The target is 8-oxo-dGTPase from Bacillota: MQVIFYEFDVIDDEKLNFAVILTQYNDQWIYVKHKERQTWEIPGGRREPNESIENTARRELYEETGALTYNLSPLCVYSVKRGIDDESYGALYYSEVLELGPLPSVSEIGEIRIMQGLPSELTYPAIQPELYNKGLDKLYFRENK

The starting antibody Fv, numbered sequentially along each chain, is: VH: DVQLQESGPSLVKPSQTLSLTCSVTGDSVSKQQWSWIRKFPGNRLEYMGFVYYYGSTDYNPSLKSRISITRDTSKNQYYLDLNSVTTEDTATYYCANGALKYWGQGTLVTVSA VL: DIVLTQSPATLSVTPGNSVSLSCRASQSVYFNLHWYQQKSHESPRLLIKYVRILQSGIPSRFSGSGSGTDFTLSINSVETEDFGMYFCQQPLTEHPTFGGGTKLEIK

Nothing here is measured in an assay; all structures and effects on binding are model predictions.

The first mutant pairs heavy Y54F with light F31Q. Heavy Tyr54 grazes target Ile112, and light Phe31 rests on target Asp137. Predicted binding is about the same as for the parent sequence, the best design so far, which stays in place until a mutant improves on it. Heavy Phe54 finds no steady partner and light Gln31 only brushes target Asn133, suggesting that neither original contact matters much.

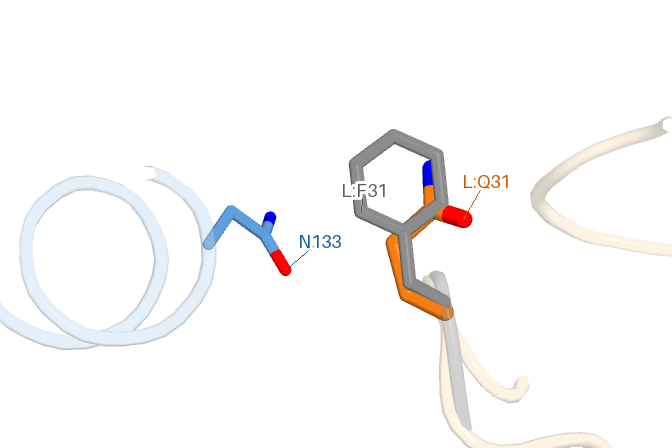
Light F31Q near target Asn133, with the old binder laid onto the new pose, the old side chain gray, the new one orange and the target blue. Throughout, dashed lines are the polar contacts of just the one model drawn; only those that persist from model to model count as bonds in the text.

Next come heavy F50D and light Y50L. Heavy Phe50 skims target Ile114, while light Tyr50 hydrogen-bonds to target Trp29 and lies against Leu136 and Tyr140. The predicted effect is neutral. Heavy Asp50 makes no lasting contact, and light Leu50 keeps only target Tyr140, so the hydrogen bond appears dispensable.

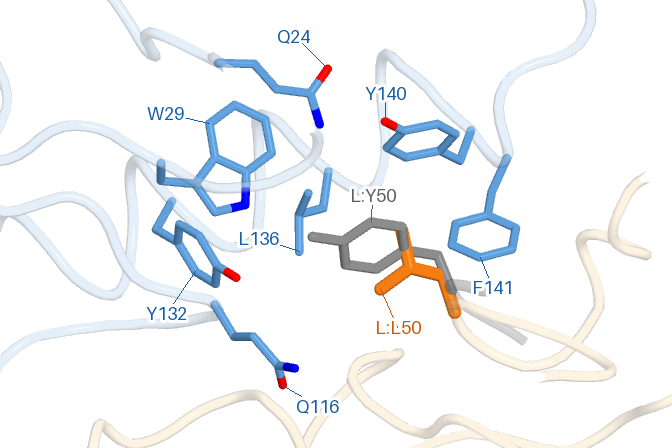
Light Y50L among target Trp29, Leu136 and Tyr140.

Heavy Q33N shortens a glutamine that leans on target Ile114. The mutant is expected to bind about as tightly as the parent sequence. Heavy Asn33 hydrogen-bonds to target Gln28 and the Ile114 backbone, perhaps an even trade for the lost packing.

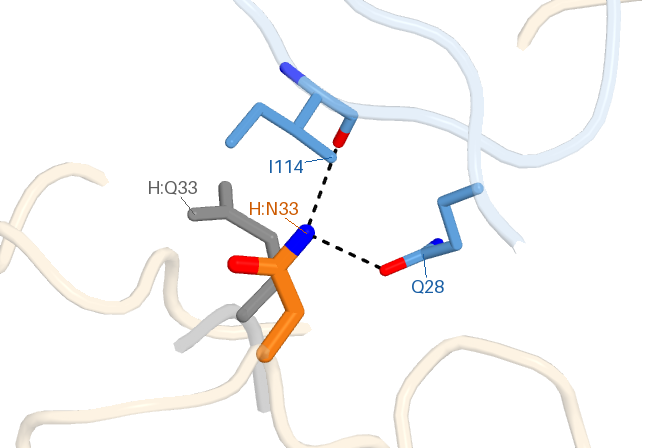
Heavy Q33N beside target Gln28 and Ile114.

Heavy Q33N returns with heavy A99S and light P96T. The original residues touch target Ile114, Asp27 and, faintly, Gln116, respectively. Modelled engagement is essentially unchanged. Heavy Asn33 bonds to the target Ile114 backbone, heavy Ser99 adds target Gln28, and light Thr96 remains peripheral. New polar contacts may only repay the cost of displacing water.

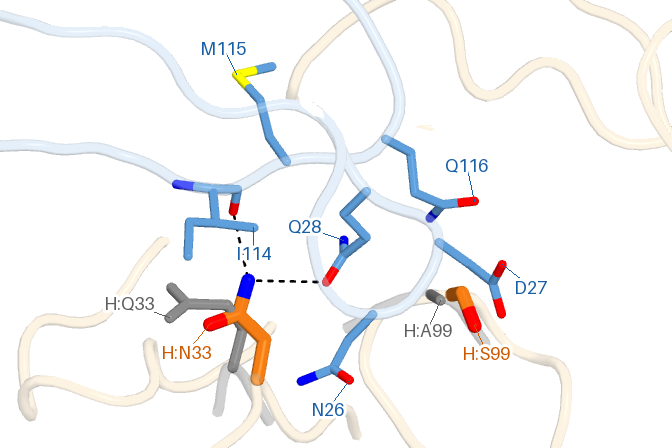
Heavy A99S and Q33N near target Asp27, Gln28 and Ile114.

Light E94Q neutralizes a glutamate that forms a salt bridge with target Arg113, touches Met115 and Pro119, and hydrogen-bonds to Ser120. The predicted complex is about as tight as before. Light Gln94 hydrogen-bonds to target Arg113 and keeps Met115, so the charge seems unnecessary.

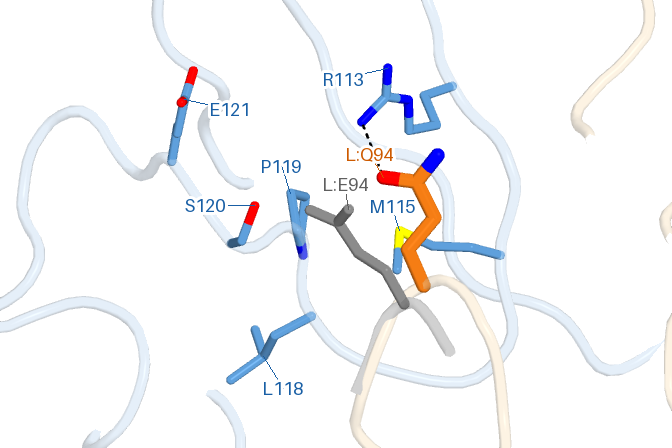
Light E94Q with target Arg113, Met115 and Ser120.

Heavy Q33P, heavy Y53F and light R52M arrive together. Heavy Gln33 touches target Ile114, heavy Tyr53 covers target Leu100, Ile112 and Ile114, and light Arg52 meets target Tyr140. This mutant is predicted to bind less strongly. Both heavy replacements keep their partners, while light Met52 shifts to target Asn144. That shift or proline's backbone constraint could be responsible, but no replacement is tested alone.

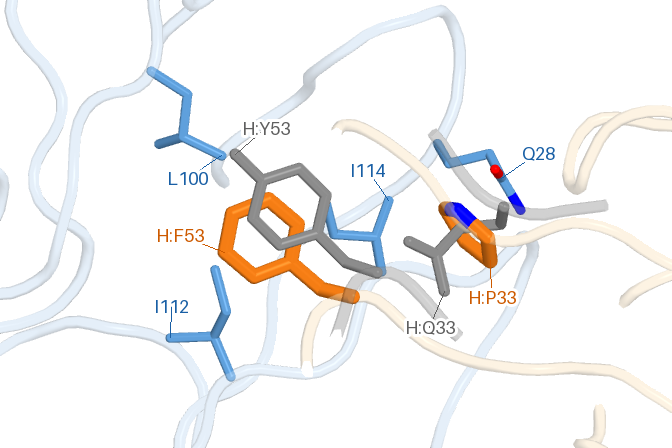
Heavy Y53F and Q33P against target Leu100, Ile112 and Ile114.

Heavy G98K is combined with light P96V. Heavy Gly98 hydrogen-bonds through its backbone to target Gln28 and Gln116, and light Pro96 just reaches the latter. The mutant is a far weaker predicted binder. Heavy Lys98 bonds to target Gln28 and the Ile114 backbone but loses Gln116, and light Val96 has no steady contact. A long, positive side chain may fit poorly where the backbone approaches so closely, though the valine could contribute.

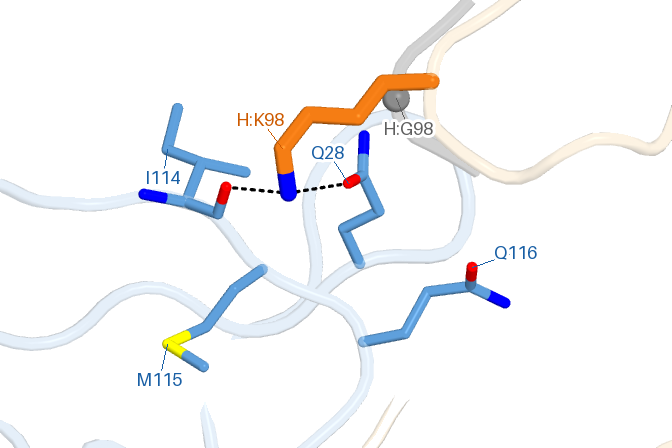
Heavy G98K among target Gln28, Ile114 and Gln116.

Heavy Y53L replaces the ring lying over target Leu100, Ile112 and Ile114. The predicted effect is favorable, and this mutant becomes the parent sequence. Heavy Leu53 keeps both isoleucines, heavy Tyr54 reaches target Leu103, and heavy Ser56 bonds to target Glu111. Heavy Asp58 takes over the salt bridge to target Arg113 from light Glu94. The smaller hydrophobic residue probably lets the whole CDR-H2 loop settle against this strand.

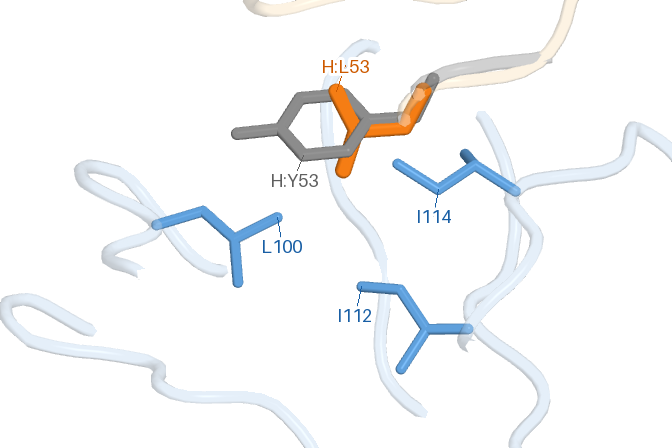
Heavy Y53L over target Leu100, Ile112 and Ile114.

Heavy L53V and Y54L alter the same loop, where heavy Leu53 touches target Ile112 and Ile114, and heavy Tyr54 touches target Leu103, Glu111 and Ile112. The mutant is expected to bind less tightly. Heavy Val53 retains only target Ile114, and heavy Leu54 only target Ile112. Shrinking both likely leaves too little of the patch covered.

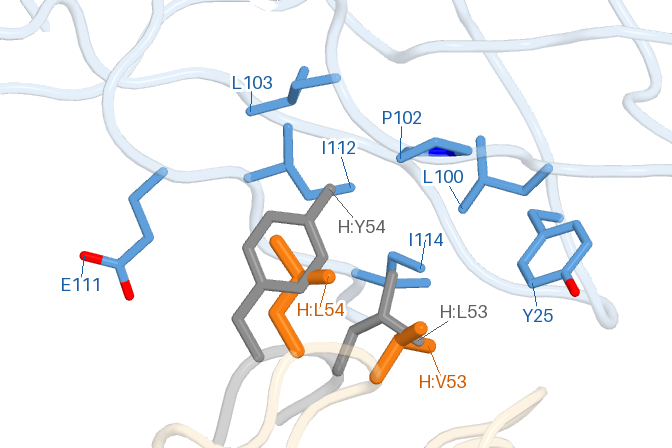
Heavy L53V and Y54L near target Leu103, Ile112 and Ile114.

Heavy Q33Y and light E94F introduce two rings. Heavy Gln33 sits against target Ile114, while light Glu94 touches target Met115 and Pro119 and hydrogen-bonds to Ser120. Modelled engagement falls sharply. Heavy Tyr33 adds a bond to the target Ile114 backbone. Light Phe94 gains a backbone bond with target Leu118 but loses Pro119 and Ser120. Its inability to replace those polar bonds is a plausible cause, although the tyrosine's bulk may also matter.

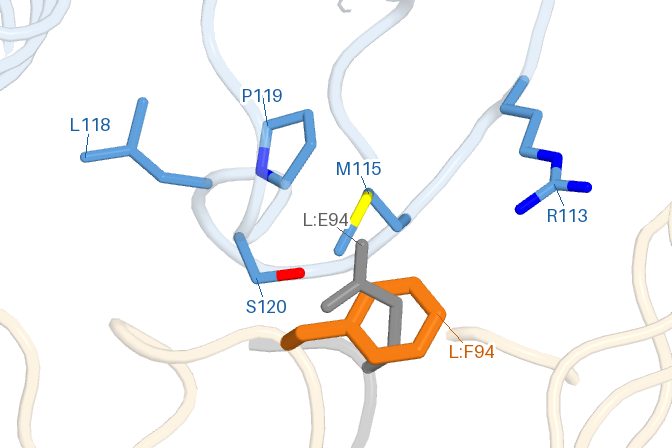
Light E94F beside target Met115, Leu118, Pro119 and Ser120.

Light Y30K and P91V follow. Light Tyr30 touches target Asn133, and light Pro91 rests on target Gln116 while pairing backbones with Gly117. The predicted complex is tighter, so both replacements enter the parent sequence. The new residues keep those contacts, while hydrogen bonds appear from light His34 to target Gln116 and from heavy Gln33 to the target Ile114 backbone. The benefit may be indirect, and neither replacement can take sole credit.

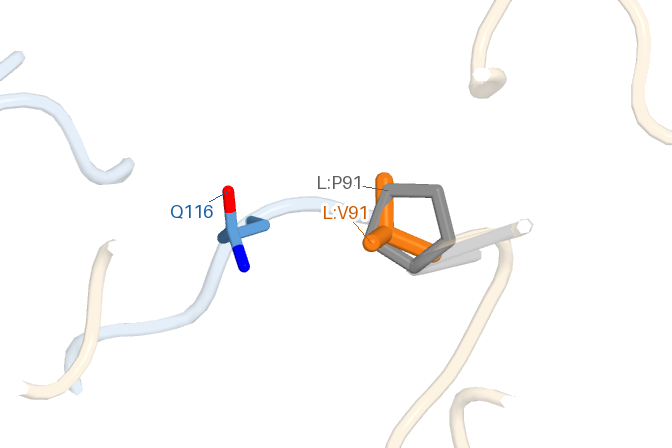
Light P91V next to target Gln116.

Another mutant combines heavy Y52G, heavy G98D and light L92V. Heavy Tyr52 lies against target Arg113. The heavy Gly98 backbone bonds to target Gln28 and Gln116, and that of light Leu92 to target Leu118. Predicted binding is about as strong as before. Heavy Asp98 bonds to target Gln28, and light Val92 preserves the backbone pairing. Heavy Gly52 loses contact, but heavy Phe50 and Asp58 close on target Arg113, perhaps compensating.

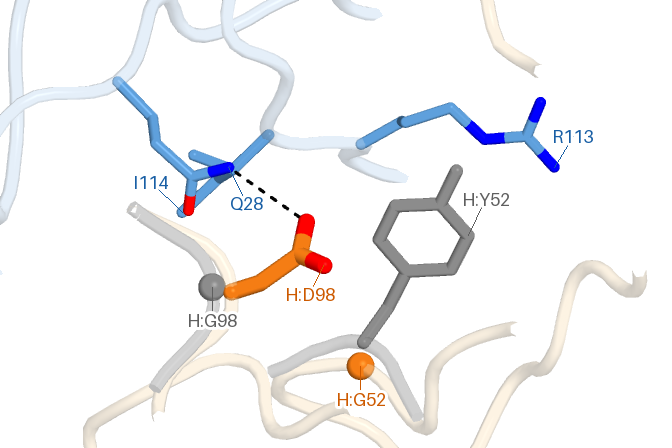
Heavy G98D and Y52G with target Gln28, Arg113 and Ile114.

Light E94Q is now tried where the glutamate touches target Met115 and Pro119 and hydrogen-bonds to Ser120. The mutant roughly matches the parent sequence in predicted binding. Light Gln94 keeps these partners and adds a backbone bond with target Leu118, but light His34 and Tyr50 lose bonds to target Gln116. Gains and losses may cancel.

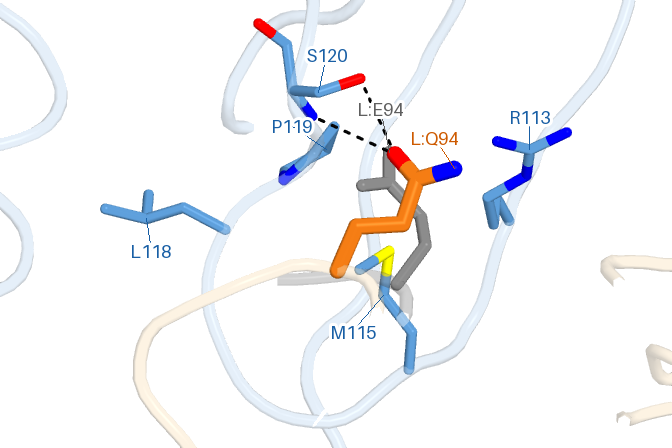
Light E94Q along target Met115, Leu118, Pro119 and Ser120.

Heavy K31I and Y52A replace a lysine whose backbone bonds to target Asn26 and the tyrosine against target Arg113. The predicted effect is unfavorable. Heavy Ile31 bonds through its backbone to target Tyr25 and Asn26, while heavy Ala52 has no stable partner. Unlike in the glycine mutant, no neighbor gains contact with target Arg113, which may explain the difference, though the isoleucine could also be responsible.

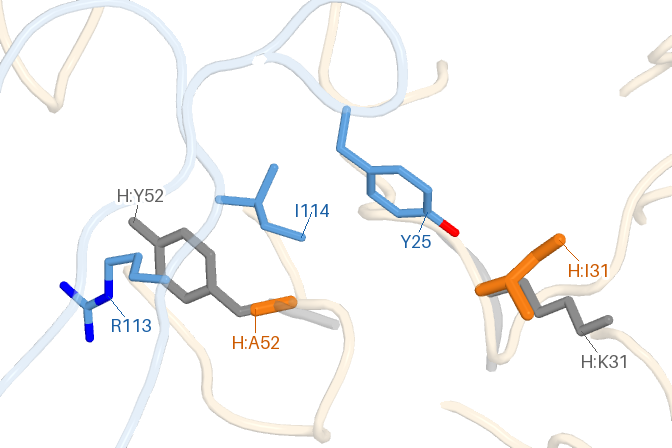
Heavy K31I and Y52A near target Tyr25, Arg113 and Ile114.

Heavy Y52D comes with light F31I and E94Q. Heavy Tyr52 touches target Arg113, light Phe31 touches target Leu136 and Phe141, and light Glu94 holds target Met115, Pro119 and Ser120. The mutant is expected to bind more tightly and becomes the parent sequence. Light Ile31 adds target Tyr140, and light Gln94 adds the backbone bond with target Leu118. Heavy Asp52 makes only glancing contacts, but heavy Phe50 settles onto target Arg113 and Met115. Since light E94Q alone is neutral, the gain probably needs at least one of the other replacements.

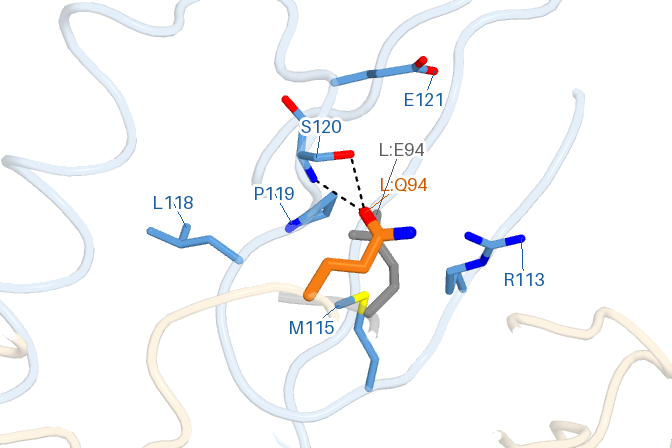
Light E94Q with target Met115, Leu118, Pro119 and Ser120.

Heavy A99T is paired with light R52Y. Heavy Ala99 hovers near target Asn26, Asp27, Gln28 and Gln116, while light Arg52 bonds to the target Tyr140 backbone and touches Phe141. Modelled engagement stays about the same. Heavy Thr99 meets target Asp27 and Gln28, and light Tyr52 spans target Tyr140 to Arg142. The extra packing may merely offset the lost bonds.

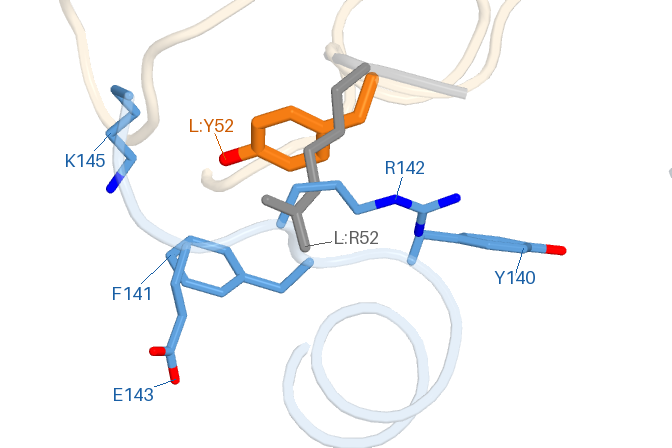
Light R52Y beside target Tyr140, Phe141 and Arg142.

The best design carries heavy Y52D and Y53L with light Y30K, F31I, P91V and E94Q, and is predicted to bind far better than the start: VH: DVQLQESGPSLVKPSQTLSLTCSVTGDSVSKQQWSWIRKFPGNRLEYMGFVDLYGSTDYNPSLKSRISITRDTSKNQYYLDLNSVTTEDTATYYCANGALKYWGQGTLVTVSA VL: DIVLTQSPATLSVTPGNSVSLSCRASQSVKINLHWYQQKSHESPRLLIKYVRILQSGIPSRFSGSGSGTDFTLSINSVETEDFGMYFCQQVLTQHPTFGGGTKLEIK

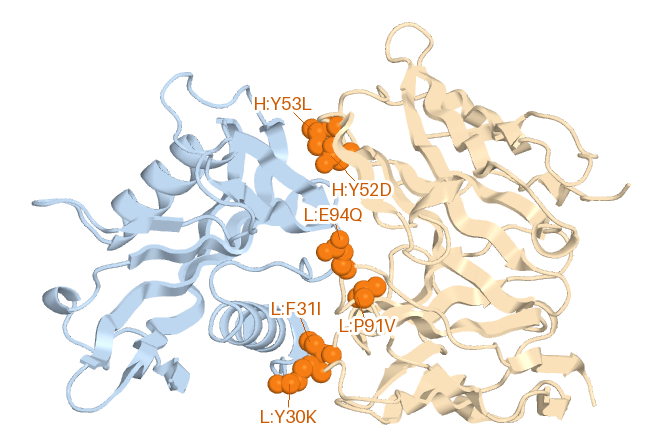
The final complex, with the target pale blue, the binder pale orange and side chains that differ from the start as orange spheres.

The predictions favor hydrophobic cover on two patches. Target Ile112 and Ile114 suit leucine at heavy 53, the only replacement to help on its own, beside a ring at heavy 54. Target Leu136, Tyr140 and Phe141 take nonpolar surfaces such as light Ile31 and Tyr50. Target Arg113 is held by acidic heavy Asp58 and aromatic heavy Phe50, and heavy 52 seems free to lose its ring when neighbors take over the packing.

The predictions also favor keeping the polar contacts: light 91, 92 and 94 pair backbones with target Gly117 and Leu118, glutamine or glutamate at light 94 bonds to target Ser120, and an amide at heavy 33 reaches target Gln28. Glycine suits heavy 98, with aspartate tolerated in one combination. The changes to avoid, each seen only alongside other replacements, are chiefly lysine at heavy 98, rings at heavy 33 and light 94, and shrinking heavy 53 and 54 together.